# Reading an antibody interface with a PucR helix-turn-helix domain

The starting design was an antibody Fv modelled against a PucR C-terminal helix-turn-helix domain-containing protein from Eubacteriales. Its heavy chain gathered around a target loop, while its light chain lay across the neighbouring helices. All structures and binding effects described here were predicted by computation, not measured in a laboratory.

Target: MDKNLLHTGISFIENDLNISKTSSYLFLHRNTLIYRLEKIKEILGLDIKTFKDAFIFYISIKSYFISKP

Starting design: VH: EVQLVESGGGLVQPGGSLRLSCAASGYTLSGSIMNWVRQAPGKGLEWVGMIDFDDSRTRYNQKFKDRFTISVDKSKNTLYLQMNSLRAEDTAVYYCARSTEERPYGPFEYWGQGTLVTVSS VL: DIQMTQSPSSLSASVGDRVTITCRASKTIYLGLAWYQQKPGKAPKLLIYSADDLESGVPSRFSGSGSGTDFTLTISSLQPEDFATYYCQQGSSEEPTFGQGTKVEIK

Structure prediction before any mutation:
Amino acid sequence: MDKNLLHTGISFIENDLNISKTSSYLFLHRNTLIYRLEKIKEILGLDIKTFKDAFIFYISIKSYFISKP
Amino acid sequence: EVQLVESGGGLVQPGGSLRLSCAASGYTLSGSIMNWVRQAPGKGLEWVGMIDFDDSRTRYNQKFKDRFTISVDKSKNTLYLQMNSLRAEDTAVYYCARSTEERPYGPFEYWGQGTLVTVSS
Amino acid sequence: DIQMTQSPSSLSASVGDRVTITCRASKTIYLGLAWYQQKPGKAPKLLIYSADDLESGVPSRFSGSGSGTDFTLTISSLQPEDFATYYCQQGSSEEPTFGQGTKVEIK
Repeated sequence: MDKNLLHTGISFIENDLNISKTSSYLFLHRNTLIYRLEKIKEILGLDIKTFKDAFIFYISIKSYFISKP
Repeated sequence: EVQLVESGGGLVQPGGSLRLSCAASGYTLSGSIMNWVRQAPGKGLEWVGMIDFDDSRTRYNQKFKDRFTISVDKSKNTLYLQMNSLRAEDTAVYYCARSTEERPYGPFEYWGQGTLVTVSS
Repeated sequence: DIQMTQSPSSLSASVGDRVTITCRASKTIYLGLAWYQQKPGKAPKLLIYSADDLESGVPSRFSGSGSGTDFTLTISSLQPEDFATYYCQQGSSEEPTFGQGTKVEIK
């Protein structure tokens, strides 16, 4: 997965699944953010605009970084 | 190849103003986020602020709020930094640097060679 | 804001040595880190982006690693032209901030 998509997904979750807040935080246009969220869904099958899929995505990424030496 | 050239640096008294320019040649800055980064003599790098070259949205390091303004002139393919109320601690080499709309906060792949601003009595 | 702390502040090494520079972030930045080389009187030059991706035209003796808060730049076999100051930079989640720099001196 592209590192930009990974970062975007984490940022979206940490900004309360809020498109406007996240796009402002990342200095992105809203349409760029929306495109990236759809790419995450296309690649992983996770719609992180929903809590269940956001939770799965977030735990997977956090577990990866916690387990790294 | 992107070439960025800063100009407009020089000696200025405290409280004074100065406008820096950054011209791009051989490439349009459309689709770019343009940044100003400064480096005091013998010190590290400090981000000043940025502008989306296409829609003129800006973001500033809060340290410089109200004193520094970033602008663009699309017809001249040029970035500007207006510095007001200058202080001795603003003495630095000022670089312009390019990031993209995809990665606005960097990395900065292209840098100019810098222009020196000296603020001294 | 995210503070970036580099270690060491300076080092001396011989041609051929393996050199390691570390950078620590005050918050998790995952993989949003760049490394720059700066020679006296010159602008910084991008070496590594996204923590471990080598910029085009940069020699393969340079490599990056790490994630989260702890990141490393490695020069596998130091060359005379590698005398410079090295900076890390985060820019993935908040306004860009730089480490204070690491000066590498070659003997």

Numbering runs sequentially along each chain. Antibody residues are marked heavy or light, and all others belong to the target.

Heavy I33, M50, R57, R59, P104 and Y105 surrounded target F27, and heavy E102 paired with target R36. Light Y30 rested against the helices, while light D52 and D53 formed salt bridges with target K3. Each round mutated the parent sequence, meaning the best design so far.

## Round 1: heavy E102K + light Y30S

Heavy E102 held target R36 through a salt bridge and a backbone hydrogen bond. Light Y30 lay against target I10, K62 and F65, hydrogen-bonding to E14 and K62.

The variant ranked far worse and could not be placed reliably. Lysine may have repelled R36, and serine probably could not replace tyrosine's broad surface.

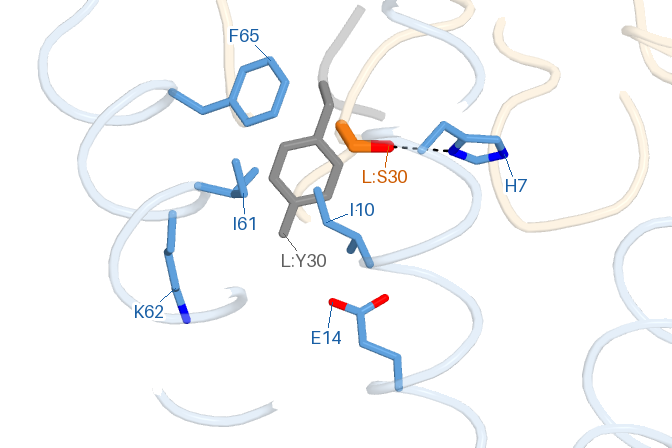
Light Y30S near target I10, E14, K62 and F65, with the old side chain gray, the new one orange and target residues blue. In every panel, a dashed line is a polar contact in that particular model; the text goes by what most predictions agree on, which may be fewer bonds.

## Round 2: heavy D55E + heavy E102G

Heavy D55 hydrogen-bonded to target H29, and heavy E102 paired with target R36.

Computed binding went down. The new glutamate found no stable partner, glycine only grazed H7 and R36, and heavy R59 lost target S24 and F27. Losing either original polar interaction could have contributed.

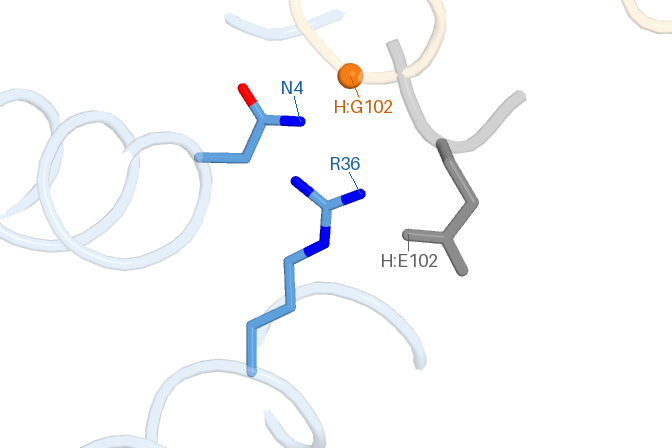
Heavy E102G beside target N4 and R36.

## Round 3: light L31G + light S92A

Light L31 leaned on target K3. Light S92 touched target H7 and made a backbone hydrogen bond to it.

This pair ranked better and became the parent sequence. Glycine scarcely reached K3, while alanine kept the backbone bond, which needed no hydroxyl. Removing leucine may have let the loop settle, although neither mutation was tested alone.

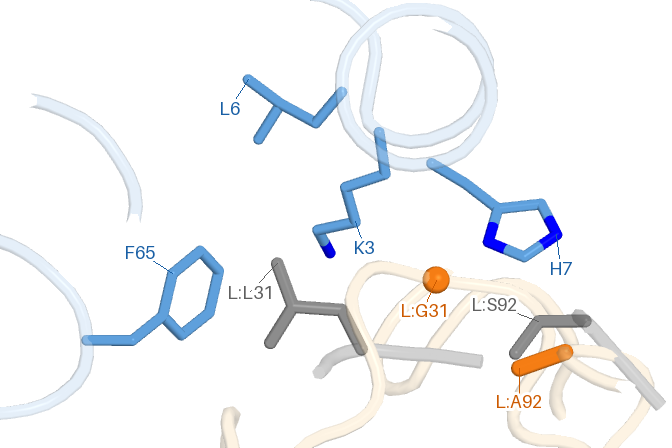
Light L31G and S92A with target K3, L6, H7 and F65.

## Round 4: heavy R57K + heavy Y105K

Heavy R57 flanked target F27. Heavy Y105 covered target L26 and F27 and hydrogen-bonded to the Y25 backbone.

The mutations were predicted to be strongly deleterious, leaving no dependable binding geometry. Lysine lacks the flat faces of arginine and tyrosine, which may have suited the F27 ring.

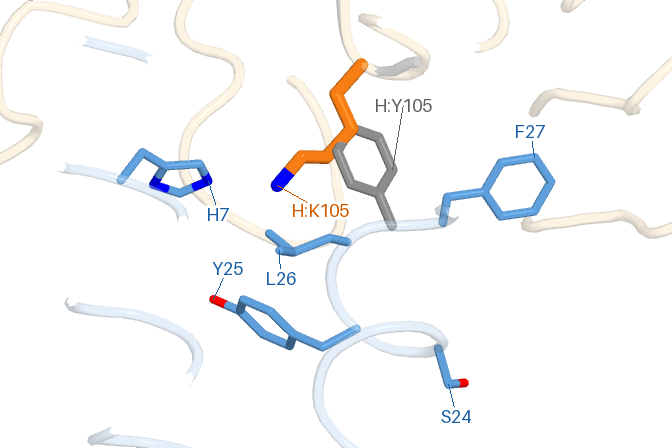
Heavy Y105K laid onto the parent's pose, near target Y25, L26 and F27.

## Round 5: light G31N + light E94D

Light G31 only brushed target K3, and light E94 rested on target Y25.

The result ranked worse. Asparagine reached K3 and F65, and aspartate stayed on Y25, but light T28 lost target F65 and light S67 lost its hydrogen bond to target K68. Restoring a side chain at light 31 may have displaced its neighbours.

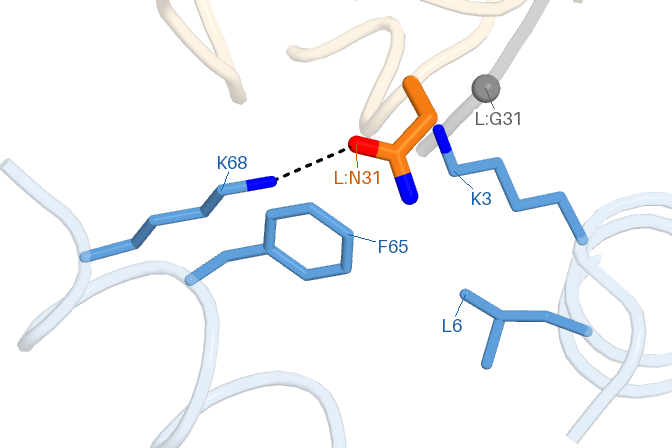
Light G31N near target K3, F65 and K68, with the parent laid onto the new pose.

## Round 6: heavy Y105F + light Y30R

Heavy Y105 touched target L26 and F27 and bonded to the Y25 backbone. Light Y30 now nestled among target L6, H7, I10, I61, K62 and F65, hydrogen-bonding to K62.

Computed binding went down sharply. Phenylalanine kept the packing but lost the hydrogen bond. Arginine retained H7, I10 and F65 while bringing positive charge close to K62, a plausible source of repulsion.

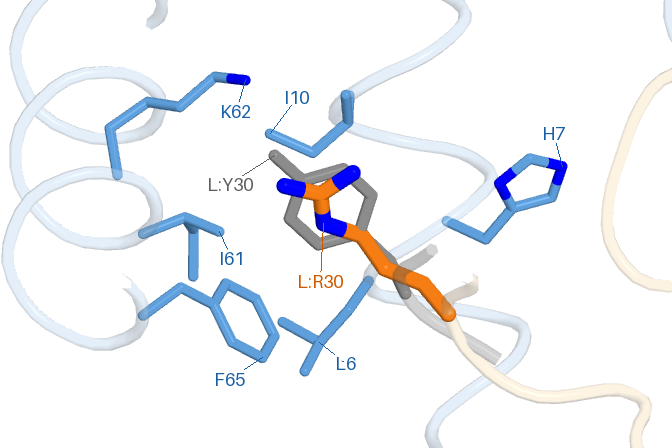
Light Y30R among target H7, I10, K62 and F65.

## Round 7: heavy R57Q + heavy E101K

Heavy R57 lay against target F27, while heavy E101 skimmed target L28 and H29.

The pair ranked far worse, with no trustworthy placement. Poorer packing around F27 or the charge reversal might have been responsible, though the glutamate's faint contacts explained little.

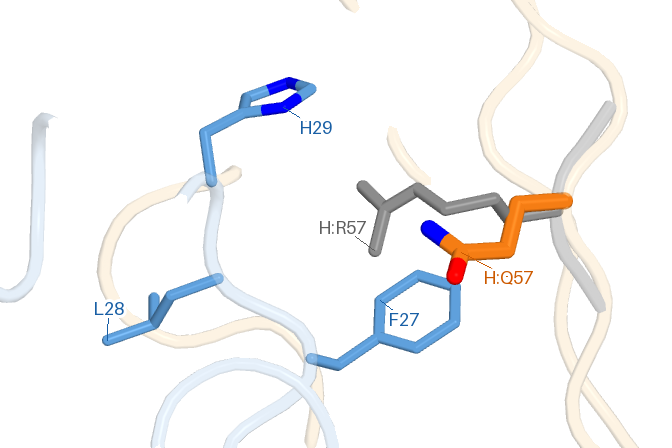
Heavy R57Q laid onto the parent's pose, beside target F27, L28 and H29.

## Round 8: light G31R + light S93N

Both original residues made only glancing contact, light G31 with target K3 and light S93 with target Y25.

A large fall in computed binding followed. Yet asparagine hydrogen-bonded to S11 and Y25, and arginine contacted K3, H7 and F65. Repulsion between arginine and K3, together with lost neighbouring contacts to L6, F65 and K68, may have outweighed these additions.

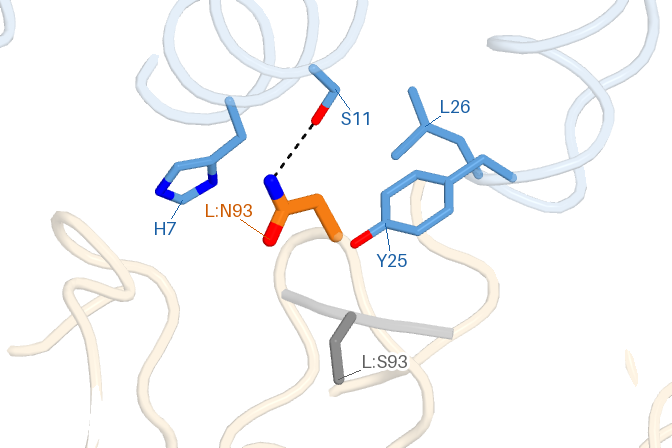
Light S93N with target H7, S11, Y25 and L26.

## Round 9: heavy D55K + light D52A

Heavy D55 sat at the edge of target H29, and light D52 formed a salt bridge with target K3.

These mutations were predicted to be highly deleterious, and the complex became uncertain. Both removed negative charge, which probably mattered against a site bearing several basic residues.

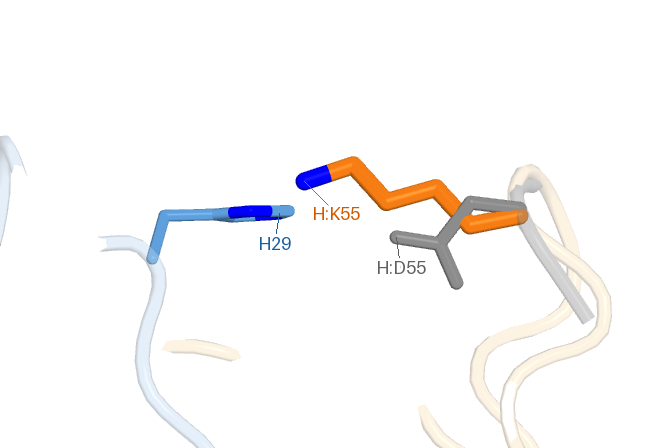
Heavy D55K laid onto the parent's pose, next to target H29.

## Round 10: heavy D52W + heavy Y105I

Heavy D52 bordered target F27. Heavy Y105 engaged target Y25, L26 and F27.

The variant ranked far below the parent sequence, and no convincing arrangement emerged. Bulky tryptophan may have crowded F27, with isoleucine possibly fitting poorly as well.

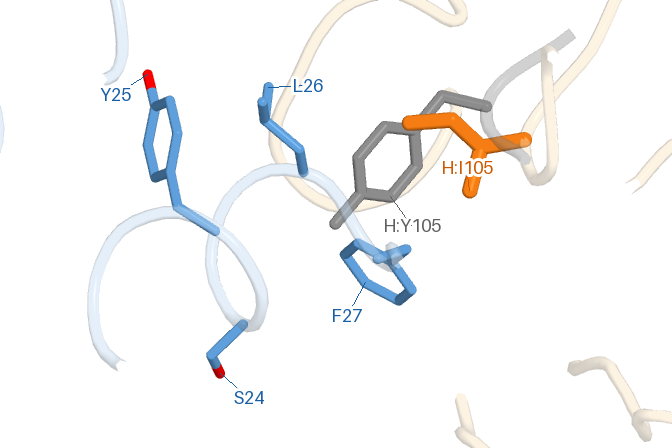
Heavy Y105I beside target S24, Y25, L26 and F27.

## Round 11: heavy D52L + heavy Y105T

Again, heavy D52 started against target F27, and heavy Y105 against target Y25, L26 and F27.

The combination was predicted to be neutral and was not kept. Leucine maintained contact with F27, threonine made no lasting contact, and heavy R59 gained a hydrogen bond to the target Y25 backbone. The tyrosine was therefore replaceable here, perhaps because its neighbours compensated.

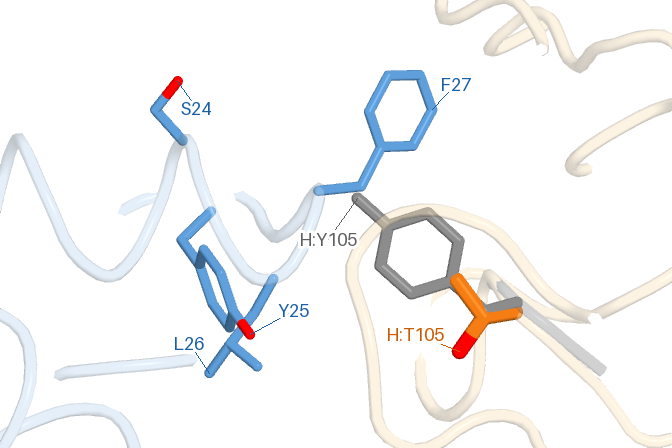
Heavy Y105T beside target S24, Y25, L26 and F27.

## Round 12: heavy G106L + light E94R

Heavy G106 had no consistent target partner, while light E94 lay on target Y25.

Computed binding went up, and both mutations entered the parent sequence. Leucine lightly touched L26 and F27, and arginine remained on Y25. Heavy D52, R59 and E101 gained hydrogen bonds to target H29, Y25 and N4, respectively. Heavy P104 left target F27 and L28, and heavy E102 lost its backbone bond to target R36. The benefit could reflect this rearrangement or a favourable pairing of arginine with an aromatic ring.

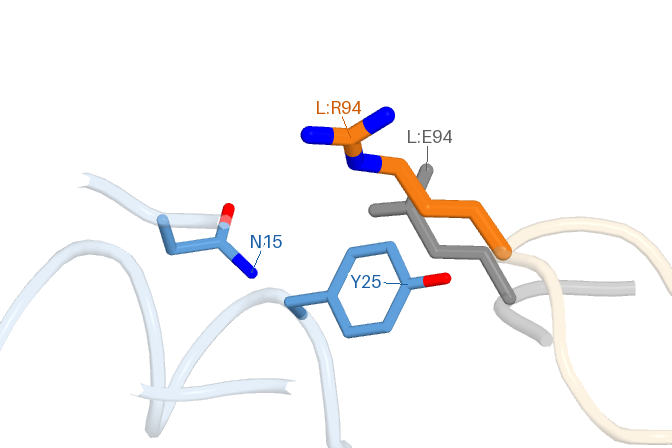
Light E94R with target N15 and Y25.

## Round 13: heavy M50Y + heavy R57Y

Heavy M50 and R57 both pressed against target F27.

The double tyrosine variant ranked far worse and had no reliable orientation. Rigid rings may have overfilled a space that flexible side chains had lined comfortably.

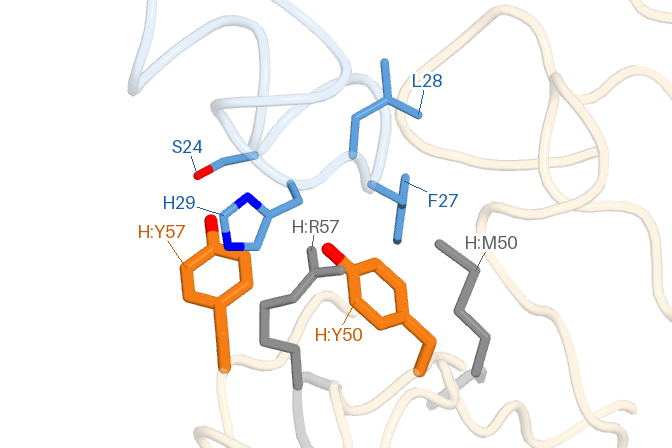
Heavy M50Y and R57Y near target S24, F27, L28 and H29.

## Round 14: heavy I33G + light D52V

Heavy I33 offered target F27 a hydrophobic surface, and light D52 countered the charge of target K3.

Computed binding dropped steeply, leaving the placement unresolved. Glycine removed a packing side chain and valine could not form a salt bridge, so both chains probably lost support.

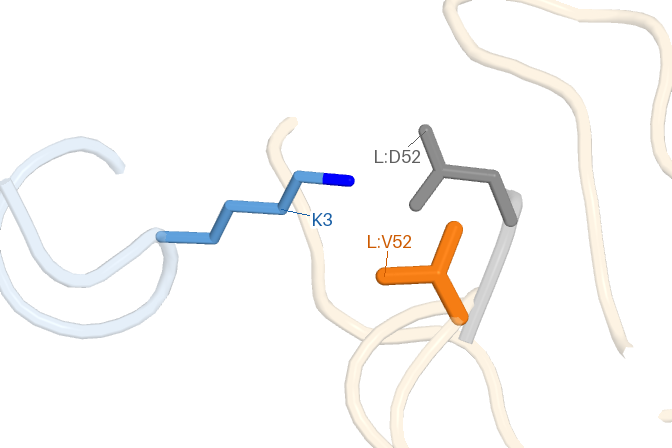
Light D52V next to target K3.

## Round 15: heavy R57Y + light Y30R

Heavy R57 contacted target F27. Light Y30 met target I10, K62 and F65, with hydrogen bonds to E14 and K62.

The design ranked far worse and adopted a different pose. The new tyrosine lay against Y35, K39 and E42, while arginine merely grazed N31. Disturbing both contact regions may have made the original arrangement unfavourable.

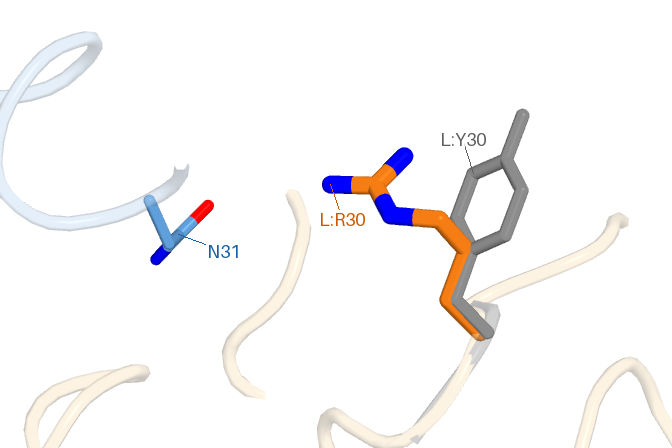
Light Y30R near target N31, with the parent laid onto the new pose.

## Round 16: heavy E109D + light P96F

Neither heavy E109 nor light P96 made sustained contact with the target.

The ranking was essentially unchanged, and the parent sequence stayed. Neither replacement engaged the target, which probably explains the tolerance.

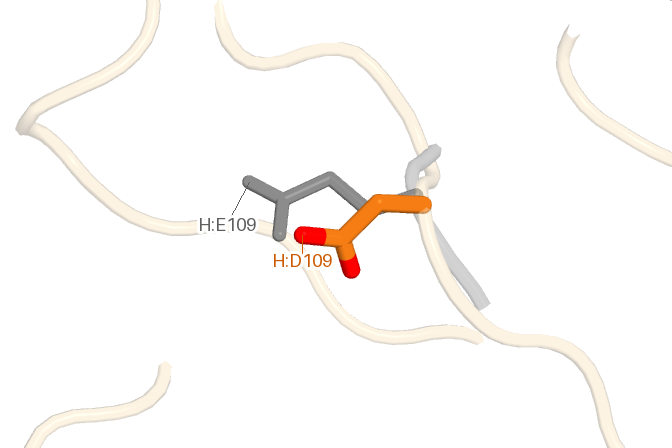
Heavy E109D, with no target residue close enough to be drawn.

## The resulting design

The best design came from round 12 and carried heavy G106L with light L31G + S92A + E94R. It ranked far better than the start, and its interface was predicted with confidence.

Final design: VH: EVQLVESGGGLVQPGGSLRLSCAASGYTLSGSIMNWVRQAPGKGLEWVGMIDFDDSRTRYNQKFKDRFTISVDKSKNTLYLQMNSLRAEDTAVYYCARSTEERPYLPFEYWGQGTLVTVSS VL: DIQMTQSPSSLSASVGDRVTITCRASKTIYGGLAWYQQKPGKAPKLLIYSADDLESGVPSRFSGSGSGTDFTLTISSLQPEDFATYYCQQGASREPTFGQGTKVEIK

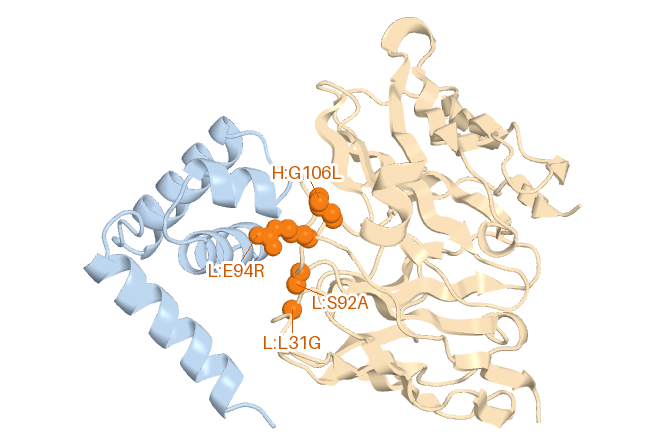
The final complex, with the target pale blue, the binder pale orange and side chains that differ from the start as orange spheres.

## What this target wants from a binder

Because mutations came in pairs, preferences at single positions remain inferences. The predictions favoured a snug enclosure for target F27, built from hydrophobic heavy I33 and M50 and the long arginines at heavy 57 and 59. On the helices, they favoured tyrosine at light 30, combining packing with hydrogen bonds, and acidic residues at light 52 and 53 facing target K3.

Around that core, the preferred combinations were small residues at light 31 and 92, and leucine at heavy 106 with arginine at light 94 beside target Y25. Heavy 105 tolerated threonine when heavy 52 was leucine.

The predictions argued against crowding F27 with new aromatic rings, stripping away its packing partners, placing positive charge near target K3 or K62, and replacing the acids at heavy 55, 101 or 102 with lysine.